# Tuning a minibinder against a bacteriophage CI repressor N-terminal domain-containing protein

Target sequence, from Micrococcales: MTYLEQLRSNIGAEIGRRGLTYQAAAEALGISKGTFSAKLHGRVQRSSRASFRLDELMRLARWLGVPFSTLVAGFDEAELLEDELVSAS

Starting binder, 88 residues: SDLDVAEFARLLRSAGQSMAFLILLIIKEEVEEEAEEEEEEDKEDYRRMIKILEAMIEELRELEKNNRPVSSRFRDRVVSAYRYFVNQ

Computed backbone of the complex, before any changes:
């Protein structure tokens, strides 16, 4: 599982744990529900950004009432090193 | 925005090594996606930023391998890079 897949999974889990909606999350970020869903599922669209921006992640953490570290939990330093080796040209 | 940069600076000052790695990877992905949406003549600034971020990621990898802490100077360099990117 890539770092980005883990991040998306964590966001979905925190939203679900709190009984919140993707609509409410999208409103908290100031983006459409469609855009939020695309980012959350990593869907490739012709002209859409597929990843959450850092400012969006910080706003999600504030809106959820969790530290930023909760959104990024579960990554492994060894796995990050592995991912960097795979992505190195 | 300038407010987001100030919040980011506070986050990065308290971040451990693993968090700093993650933050740099998030920023790099953001820059890469933005670059794909730009006209060819504007892509060069993004390519320069990507190279800077890659160098910072490699520096963190070396610190981790040597069990060295992330310095405040390094953290300031990351904040400066992010500020430059968001002001593009």
């Amino acid at each position: 599982m890539t770092y980005l897949e883990q991040l998306r999974s964590n966001i979905g889990a925190e939203i679900g744990r709190r009984g919140l909606t993707y609509q409410a999350a999208a409103e908290a970020l100031g983006i459409s529900k469609g855009t939020f869903s695309a980012k959350l599922h990593g869907r490739v669209q012709r002209s859409s950004r597929a990843s959450f921006r850092l400012d969006e992640l910080m706003r999600l953490a504030r809106w959820l009432g969790v530290p930023f570290s909760t959104l990024v939990a579960g990554f492994d330093e060894a796995e990050l090193l592995e991912d960097e080796l795979v992505s190195a040209s | 925005s300038d407010l987001d940069v100030a919040e980011f600076a506070r986050l990065l000052r308290s971040a451990g090594q693993s968090m700093a790695f993650l933050i740099l990877l998030i920023i790099k992905e953001e820059v890469e996606e933005e670059a794909e949406e730009e006209e060819e003549e504007d892509k060069e600034d993004y390519r320069r930023m990507i190279k800077i971020l890659e160098a910072m990621i490699e520096e963190l990898r070396e610190l981790e391998k040597n069990n060295r802490p992330v310095s405040s100077r390094f953290r300031d360099r990351v904040v400066s890079a992010y500020r430059y990117f968001v002001n593009q």

The site combines a hydrophobic face (target Leu54, Met58, Phe68, Val72 and Phe75), a polar loop from Arg46 to Arg53, and a helix carrying Glu77 to Leu85. The binder meets it mainly with helices 1 and 2. All structures and outcomes here come from computer prediction, with nothing measured in a laboratory. Each design is compared with the template, the best binder so far.

## Design 1

Q: What does S18M+L25Y do in helix 2?

A: It ranks worse. Binder Met18 still lies against target Glu77 but lacks serine's hydrogen bond. Tyr25 keeps leucine's contact with target Tyr3 and adds Leu80, while binder Leu11 loses target Met58. The larger side chains may disturb the fit.

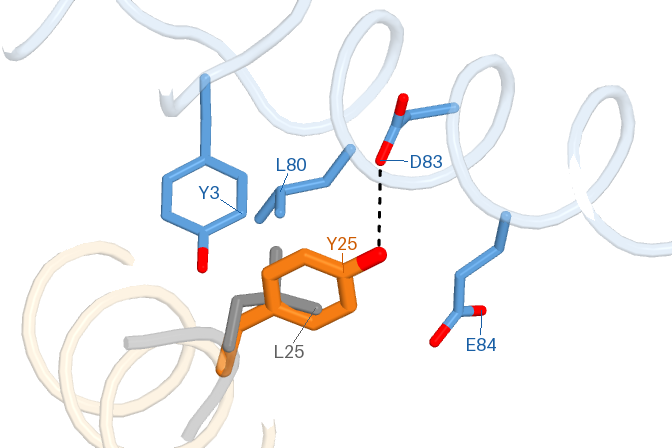
L25Y near target Tyr3 and Leu80, with the old side chain gray, the new one orange and target residues blue. Only one of the repeated predictions is pictured each time, with dashes for its possible hydrogen bonds; the discussion ignores those that don't recur across predictions.

## Design 2

Q: How does S18V+L22V compare?

A: Predicted binding is stronger, and this becomes the template. Binder Val18 rests on target Glu77 without serine's hydrogen bond, so that bond seems dispensable. Val22 keeps target Val72 and Phe75 but gives up Tyr3. Compact side chains may let the helix sit closer, though neither replacement can be credited alone.

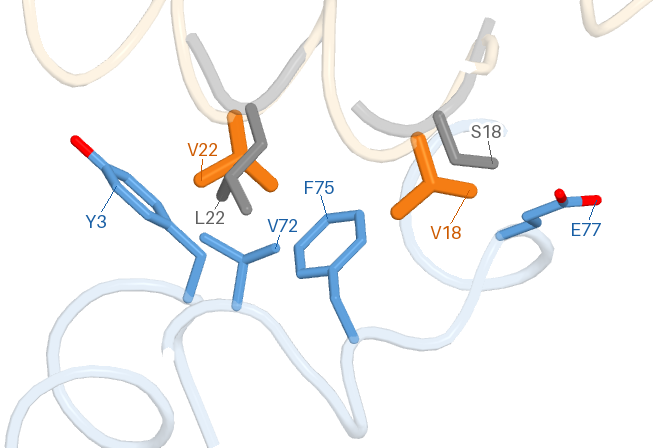
L22V and S18V with target Tyr3, Val72, Phe75 and Glu77.

## Design 3

Q: What follows from V22W+E37W?

A: A predicted loss. Binder Trp22 keeps target Phe75 but exchanges Val72 for Tyr3 and Leu80, perhaps because its rings cannot fit where valine sits. Trp37 leans on target Arg46 and Arg49, without glutamate's salt bridge to Arg49.

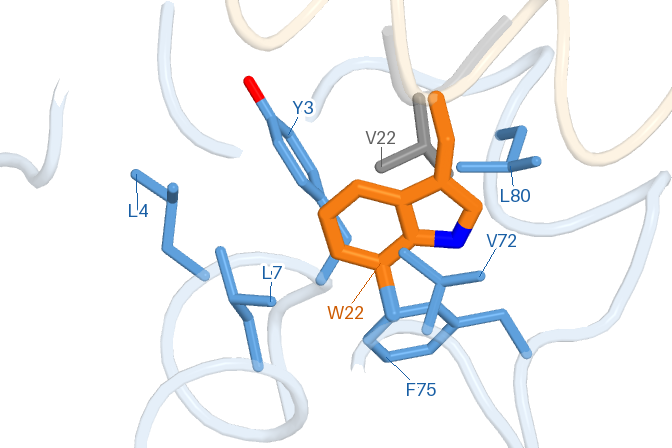
V22W among target Tyr3, Val72, Phe75 and Leu80.

## Design 4

Q: How does the binder respond to E7L+E37D?

A: It ranks far worse. In helix 1, Glu7 touches target Met58 and pairs with Arg62, whereas Leu7 only grazes Arg62. The shorter Asp37 loses the salt bridge to target Arg49. Binder Glu30 gains one with target Arg53, which apparently cannot offset the lost charge pairs.

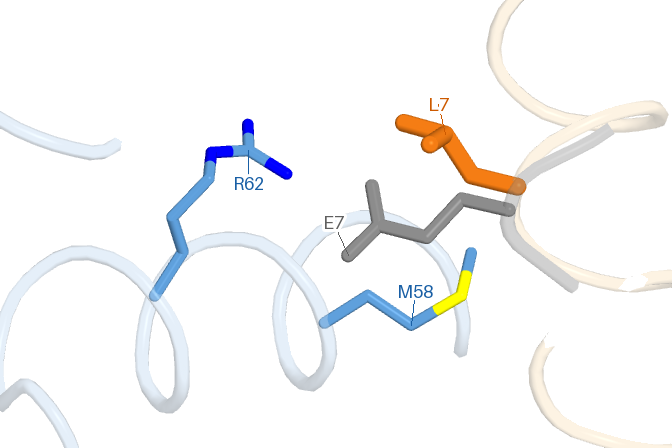
E7L beside target Met58 and Arg62.

## Design 5

Q: What happens with E32R+E33N, late in helix 2?

A: The pair brings a predicted gain and is carried forward. Binder Asn33 keeps glutamate's hydrogen bond to target Ser51 and rests on Ser47 instead of Arg49. Binder Glu36 and Glu37 pick up target Arg46 and the Ser48 backbone, while Glu34 loses Arg49. Position 32 goes from no steady contact to a like charge near target Arg46, hardly an obvious benefit. A better overall fit to the loop is one possible explanation.

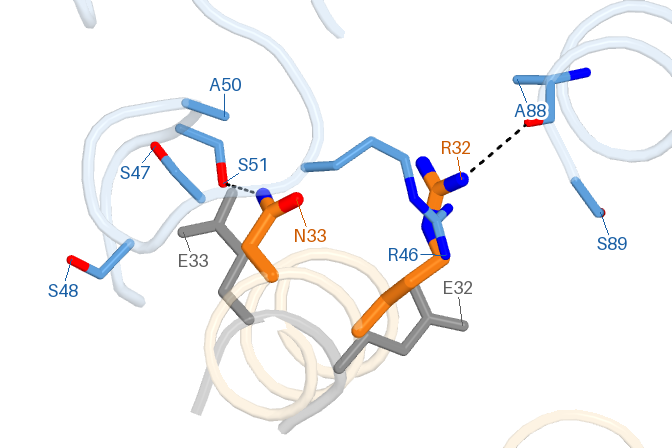
E33N and E32R beside target Arg46, Ser47, Ser48 and Ser51.

## Design 6

Q: What is the effect of D2P+E34Q?

A: Predicted binding is weaker. Neither binder position has much contact: Pro2 newly brushes target Asp55, and Gln34 loses glutamate's faint touch on Arg53. Yet the pose shifts, with binder Leu3 reaching target Leu54 and Phe8 leaving Met58. Proline's rigid backbone may alter how helix 1 begins.

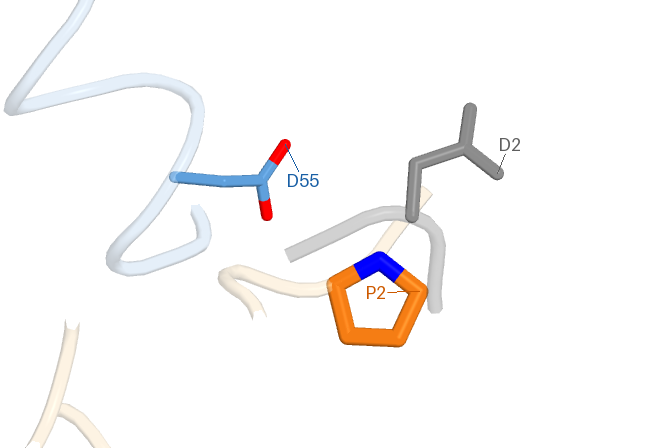
D2P near target Asp55, with the old binder overlaid on the new pose.

## Design 7

Q: Where does I26L+E30L rank?

A: Far below the template, with no reliable binding pose. In the template, binder Ile26 nestles against target Leu54 and Leu57, while Glu30 lies along Arg53 and hydrogen-bonds to the Leu54 backbone. Leucine cannot make that side-chain bond at 30, and it branches differently from isoleucine at 26. Either change could be responsible.

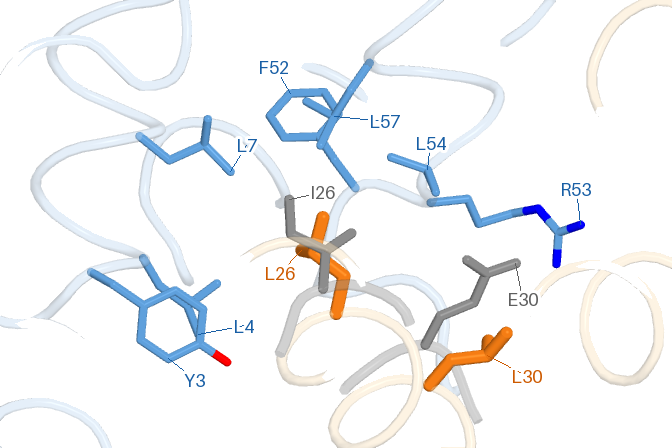
I26L and E30L with target Arg53, Leu54 and Leu57.

## Design 8

Q: What comes of F8K+E64Y, in helices 1 and 3?

A: A large predicted loss. Binder Lys8 retains phenylalanine's neighbors, target Leu54 and Met58, and adds Asp55, but places a charge on a greasy patch. That probably outweighs Tyr64's new packing and hydrogen bond with target Glu77, where glutamate had no steady contact. Several contacts with the target loop also disappear.

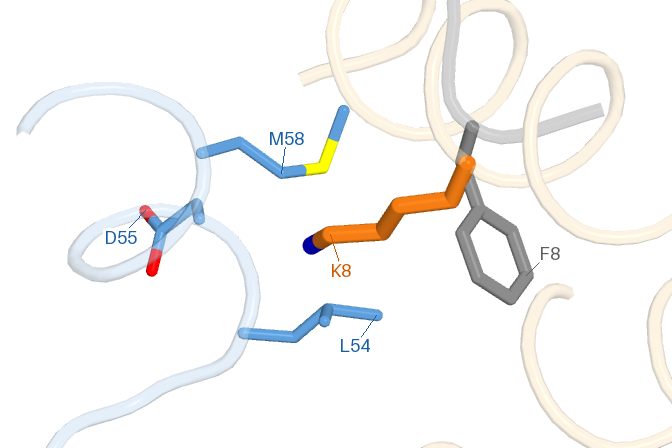
F8K against target Leu54, Asp55 and Met58.

## Design 9

Q: How does L3A+N33E fare?

A: It ranks worse. Binder position 3 has no steady target contact before or after. Glu33 keeps the bond to target Ser51 but returns from Ser47 to Arg49, and binder Glu36 and Glu37 lose target Arg46 and Ser48. This largely undoes the arrangement of design 5, suggesting that asparagine suits the loop better, although Ala3 could contribute.

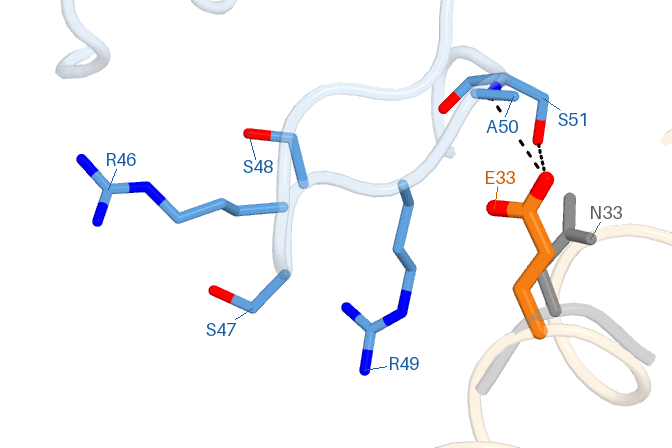
N33E along the target loop from Arg46 to Ser51.

## Design 10

Q: What do the charge reversals E29K+R32E do?

A: They weaken predicted binding. Binder Glu29 rests on target Leu4, whereas Lys29 only skims Tyr3 and Ser51. Glu32 removes the like charge near target Arg46 but forms no steady contact, and binder Glu36 moves from that arginine to Ser47. Lost packing may explain the result.

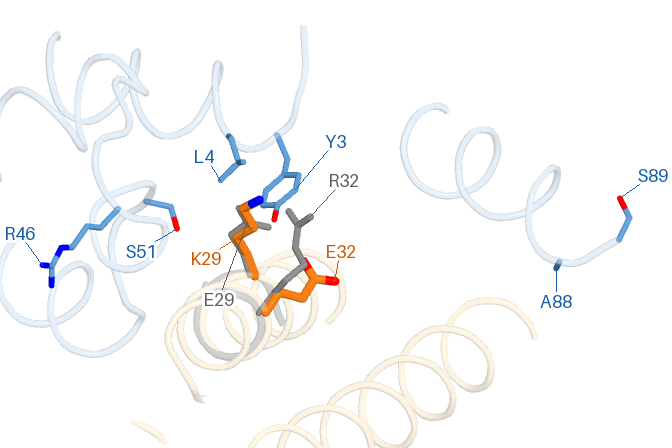
E29K and R32E near target Tyr3, Leu4, Arg46 and Ser51.

## Design 11

Q: What does M19I+Y82N change?

A: Predicted binding is much weaker. Binder Ile19 keeps target Phe68 and Ser69 but misses Val72, which the longer methionine reaches. In helix 4, Asn82 loses tyrosine's contact with target Leu54. Both replacements uncover hydrophobic surface, a plausible cause of the drop.

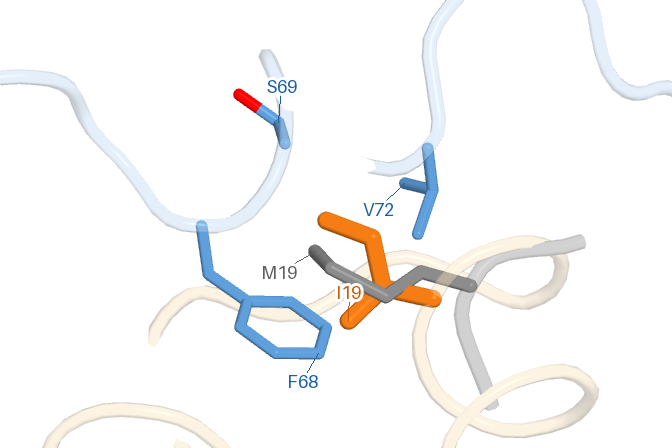
M19I with target Phe68, Ser69 and Val72.

## Design 12

Q: How does N33K+R61K turn out?

A: It ranks worse. Binder Lys33 trades target Ser47 and Ser51 for hydrogen bonds to Ser48 and the Arg49 backbone. In helix 3, Lys61 swaps a faint contact with target Leu85 for a salt bridge to Glu84. Meanwhile binder Leu11 and Met19 lose target Met58 and Val72, so the new polar bonds may come at the expense of core packing.

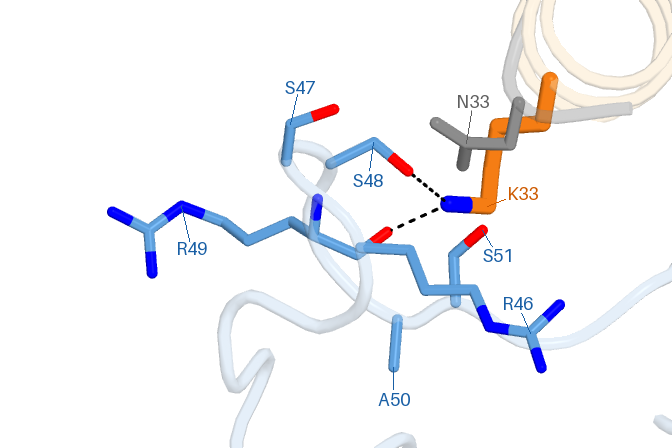
N33K beside target Ser47, Ser48, Arg49 and Ser51.

## Design 13

Q: What is the result of E29N+E64M?

A: A predicted gain, making this the template. Binder Asn29 exchanges contact with target Leu4 for a hydrogen bond to Ser51. Met64 settles onto target Glu77 and Leu81, where glutamate had no steady partner. A neutral, flexible chain plausibly suits this partly acidic, partly greasy surface, but either replacement may supply the gain.

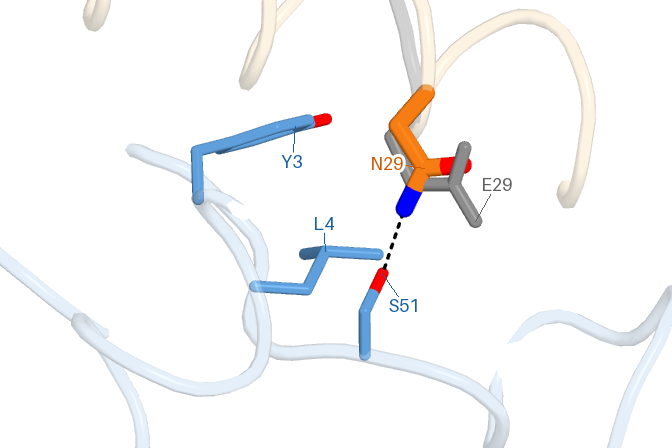
E29N near target Tyr3, Leu4 and Ser51.

## Design 14

Q: What about E34A+R61K?

A: The ranking is about the same, and the template stays. Binder Ala34 gives up only faint contacts with target Ser48 and Arg53. Lys61 still touches target Leu81 but loses arginine's bond to its backbone and the contact with Leu85. Both positions seem tolerant, which points toward D2P in design 6 and N33K in design 12 as the likelier culprits.

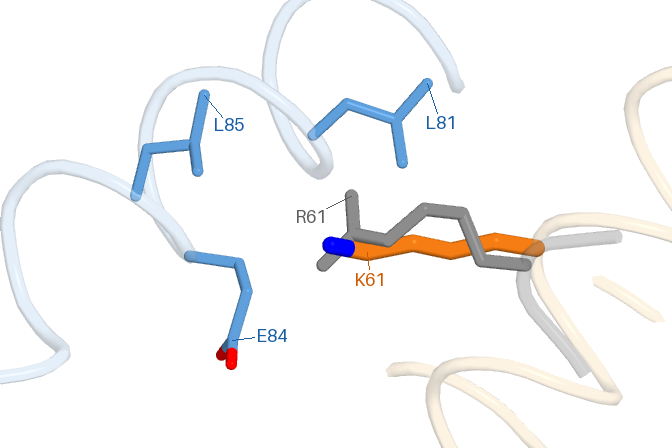
R61K with target Leu81, Glu84 and Leu85.

## Design 15

Q: How does the complex respond to F8Q+L25E?

A: It ranks far worse, and the model finds no dependable pose. In the template, binder Phe8 covers target Leu54 and Met58. Leu25 lies against target Tyr3 and Glu84, with its backbone hydrogen-bonded to Tyr3. Polar replacements probably strip away both hydrophobic contacts, and Glu25 could also repel target Glu84.

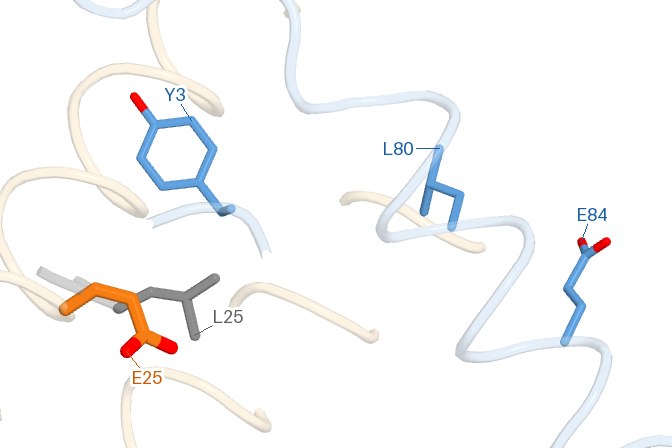
L25E near target Tyr3, Leu80 and Glu84.

## Design 16

Q: What does I23V+E37N do?

A: Predicted binding is essentially unchanged, so the template is kept. Binder Val23 touches target Phe68 just as isoleucine does. Asn37 loses glutamate's packing and hydrogen bonds with target Ser48, and binder Asn33 and Glu36 release target Ser47 and Arg46. These outer loop contacts seem expendable here, which hints that E7L mattered more than E37D in design 4.

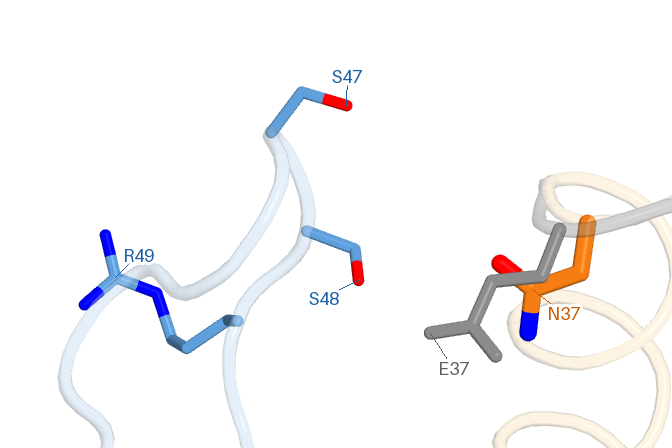
E37N beside target Ser47, Ser48 and Arg49.

## Design 17

Q: Where does I27N+E37M land?

A: Below the template. Binder Ile27 presses on target Leu54, which the polar Asn27 hardly reaches. Met37 exchanges target Ser48 for a glancing contact with Arg46. Because design 16 sheds the same loop contacts without penalty, the lost packing at 27 is the more likely cause.

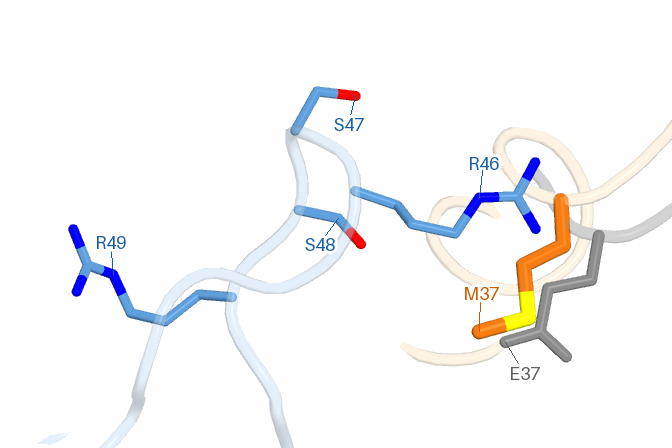
E37M with target Arg46, Ser47 and Ser48.

## Design 18

Q: What happens with L25I+K28L?

A: The predicted loss is large. Binder Ile25 still touches target Tyr3 but loses the backbone hydrogen bond and trades Glu84 for Val86. Leu28 cannot form lysine's salt bridge to target Glu84. Binder Phe21 also loses target Leu81 and Glu84, and Ile26 loses target Leu7, suggesting that this whole flank loosens.

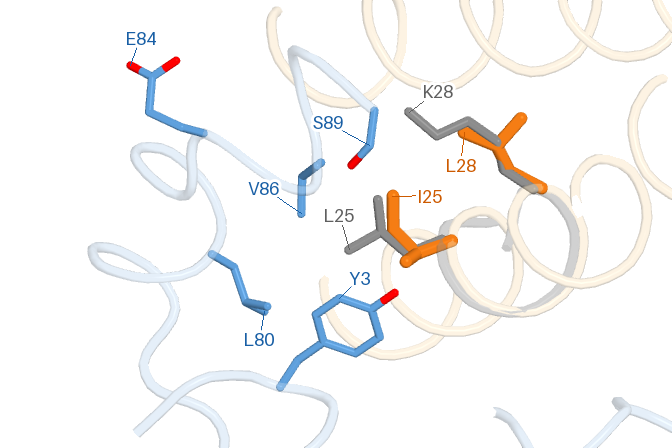
L25I and K28L near target Tyr3, Glu84 and Val86.

## Design 19

Q: How does L25F+E36G compare?

A: Predicted binding is far weaker, and no trustworthy pose emerges. A ring at binder position 25 may crowd the space leucine fills between target Tyr3 and Glu84. Gly36 has no side chain to rest on target Arg46 and may destabilize helix 2. Without a pose, the contacts cannot settle the cause.

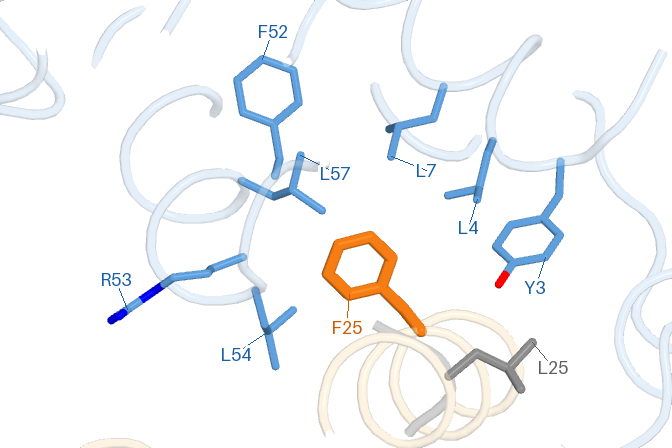
L25F with target Tyr3, Leu4, Leu7 and Leu54.

## The final binder

Design 13 is the best overall, ranking far better than the start with a confidently predicted interface. It carries S18V+L22V+E29N+E32R+E33N+E64M.

Final sequence: SDLDVAEFARLLRSAGQVMAFVILLIIKNEVRNEAEEEEEEDKEDYRRMIKILEAMIEELRELMKNNRPVSSRFRDRVVSAYRYFVNQ

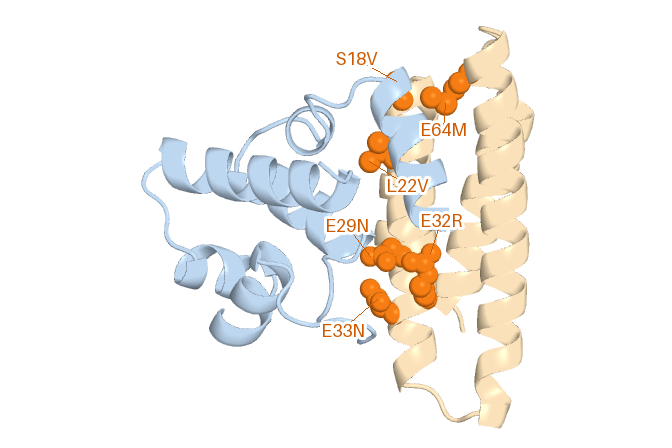
The whole final complex, with the target pale blue, the binder pale orange and side chains that differ from the start as orange spheres.

## What this target wants

The predictions favor a continuous hydrophobic core, though paired replacements make each position's share an inference. Binder Phe8, Ile26, Ile27 and Tyr82 surround target Leu54, while Leu11 and the long Met19 cover Met58, Phe68 and Val72 between them. Compact valines suit binder positions 18 and 22. At 25, every design that replaces leucine ranks worse.

Around the core, the predictions favor short, neutral asparagines at binder positions 29 and 33, both bonding to target Ser51, and methionine at 64 against target Glu77 and Leu81. Binder Glu7 and Lys28 appear worth keeping for their salt bridges to target Arg62 and Glu84, as does Glu30 for its bond to the target Leu54 backbone. Binder positions 23, 34, 37 and 61 tolerate modest changes.

The predictions argue against polar residues at binder positions 8, 27 and 82, bulky rings at 22 and 25, and glutamate or lysine at 33. They also disfavor new bonds at the rim when these come with poorer packing in the core.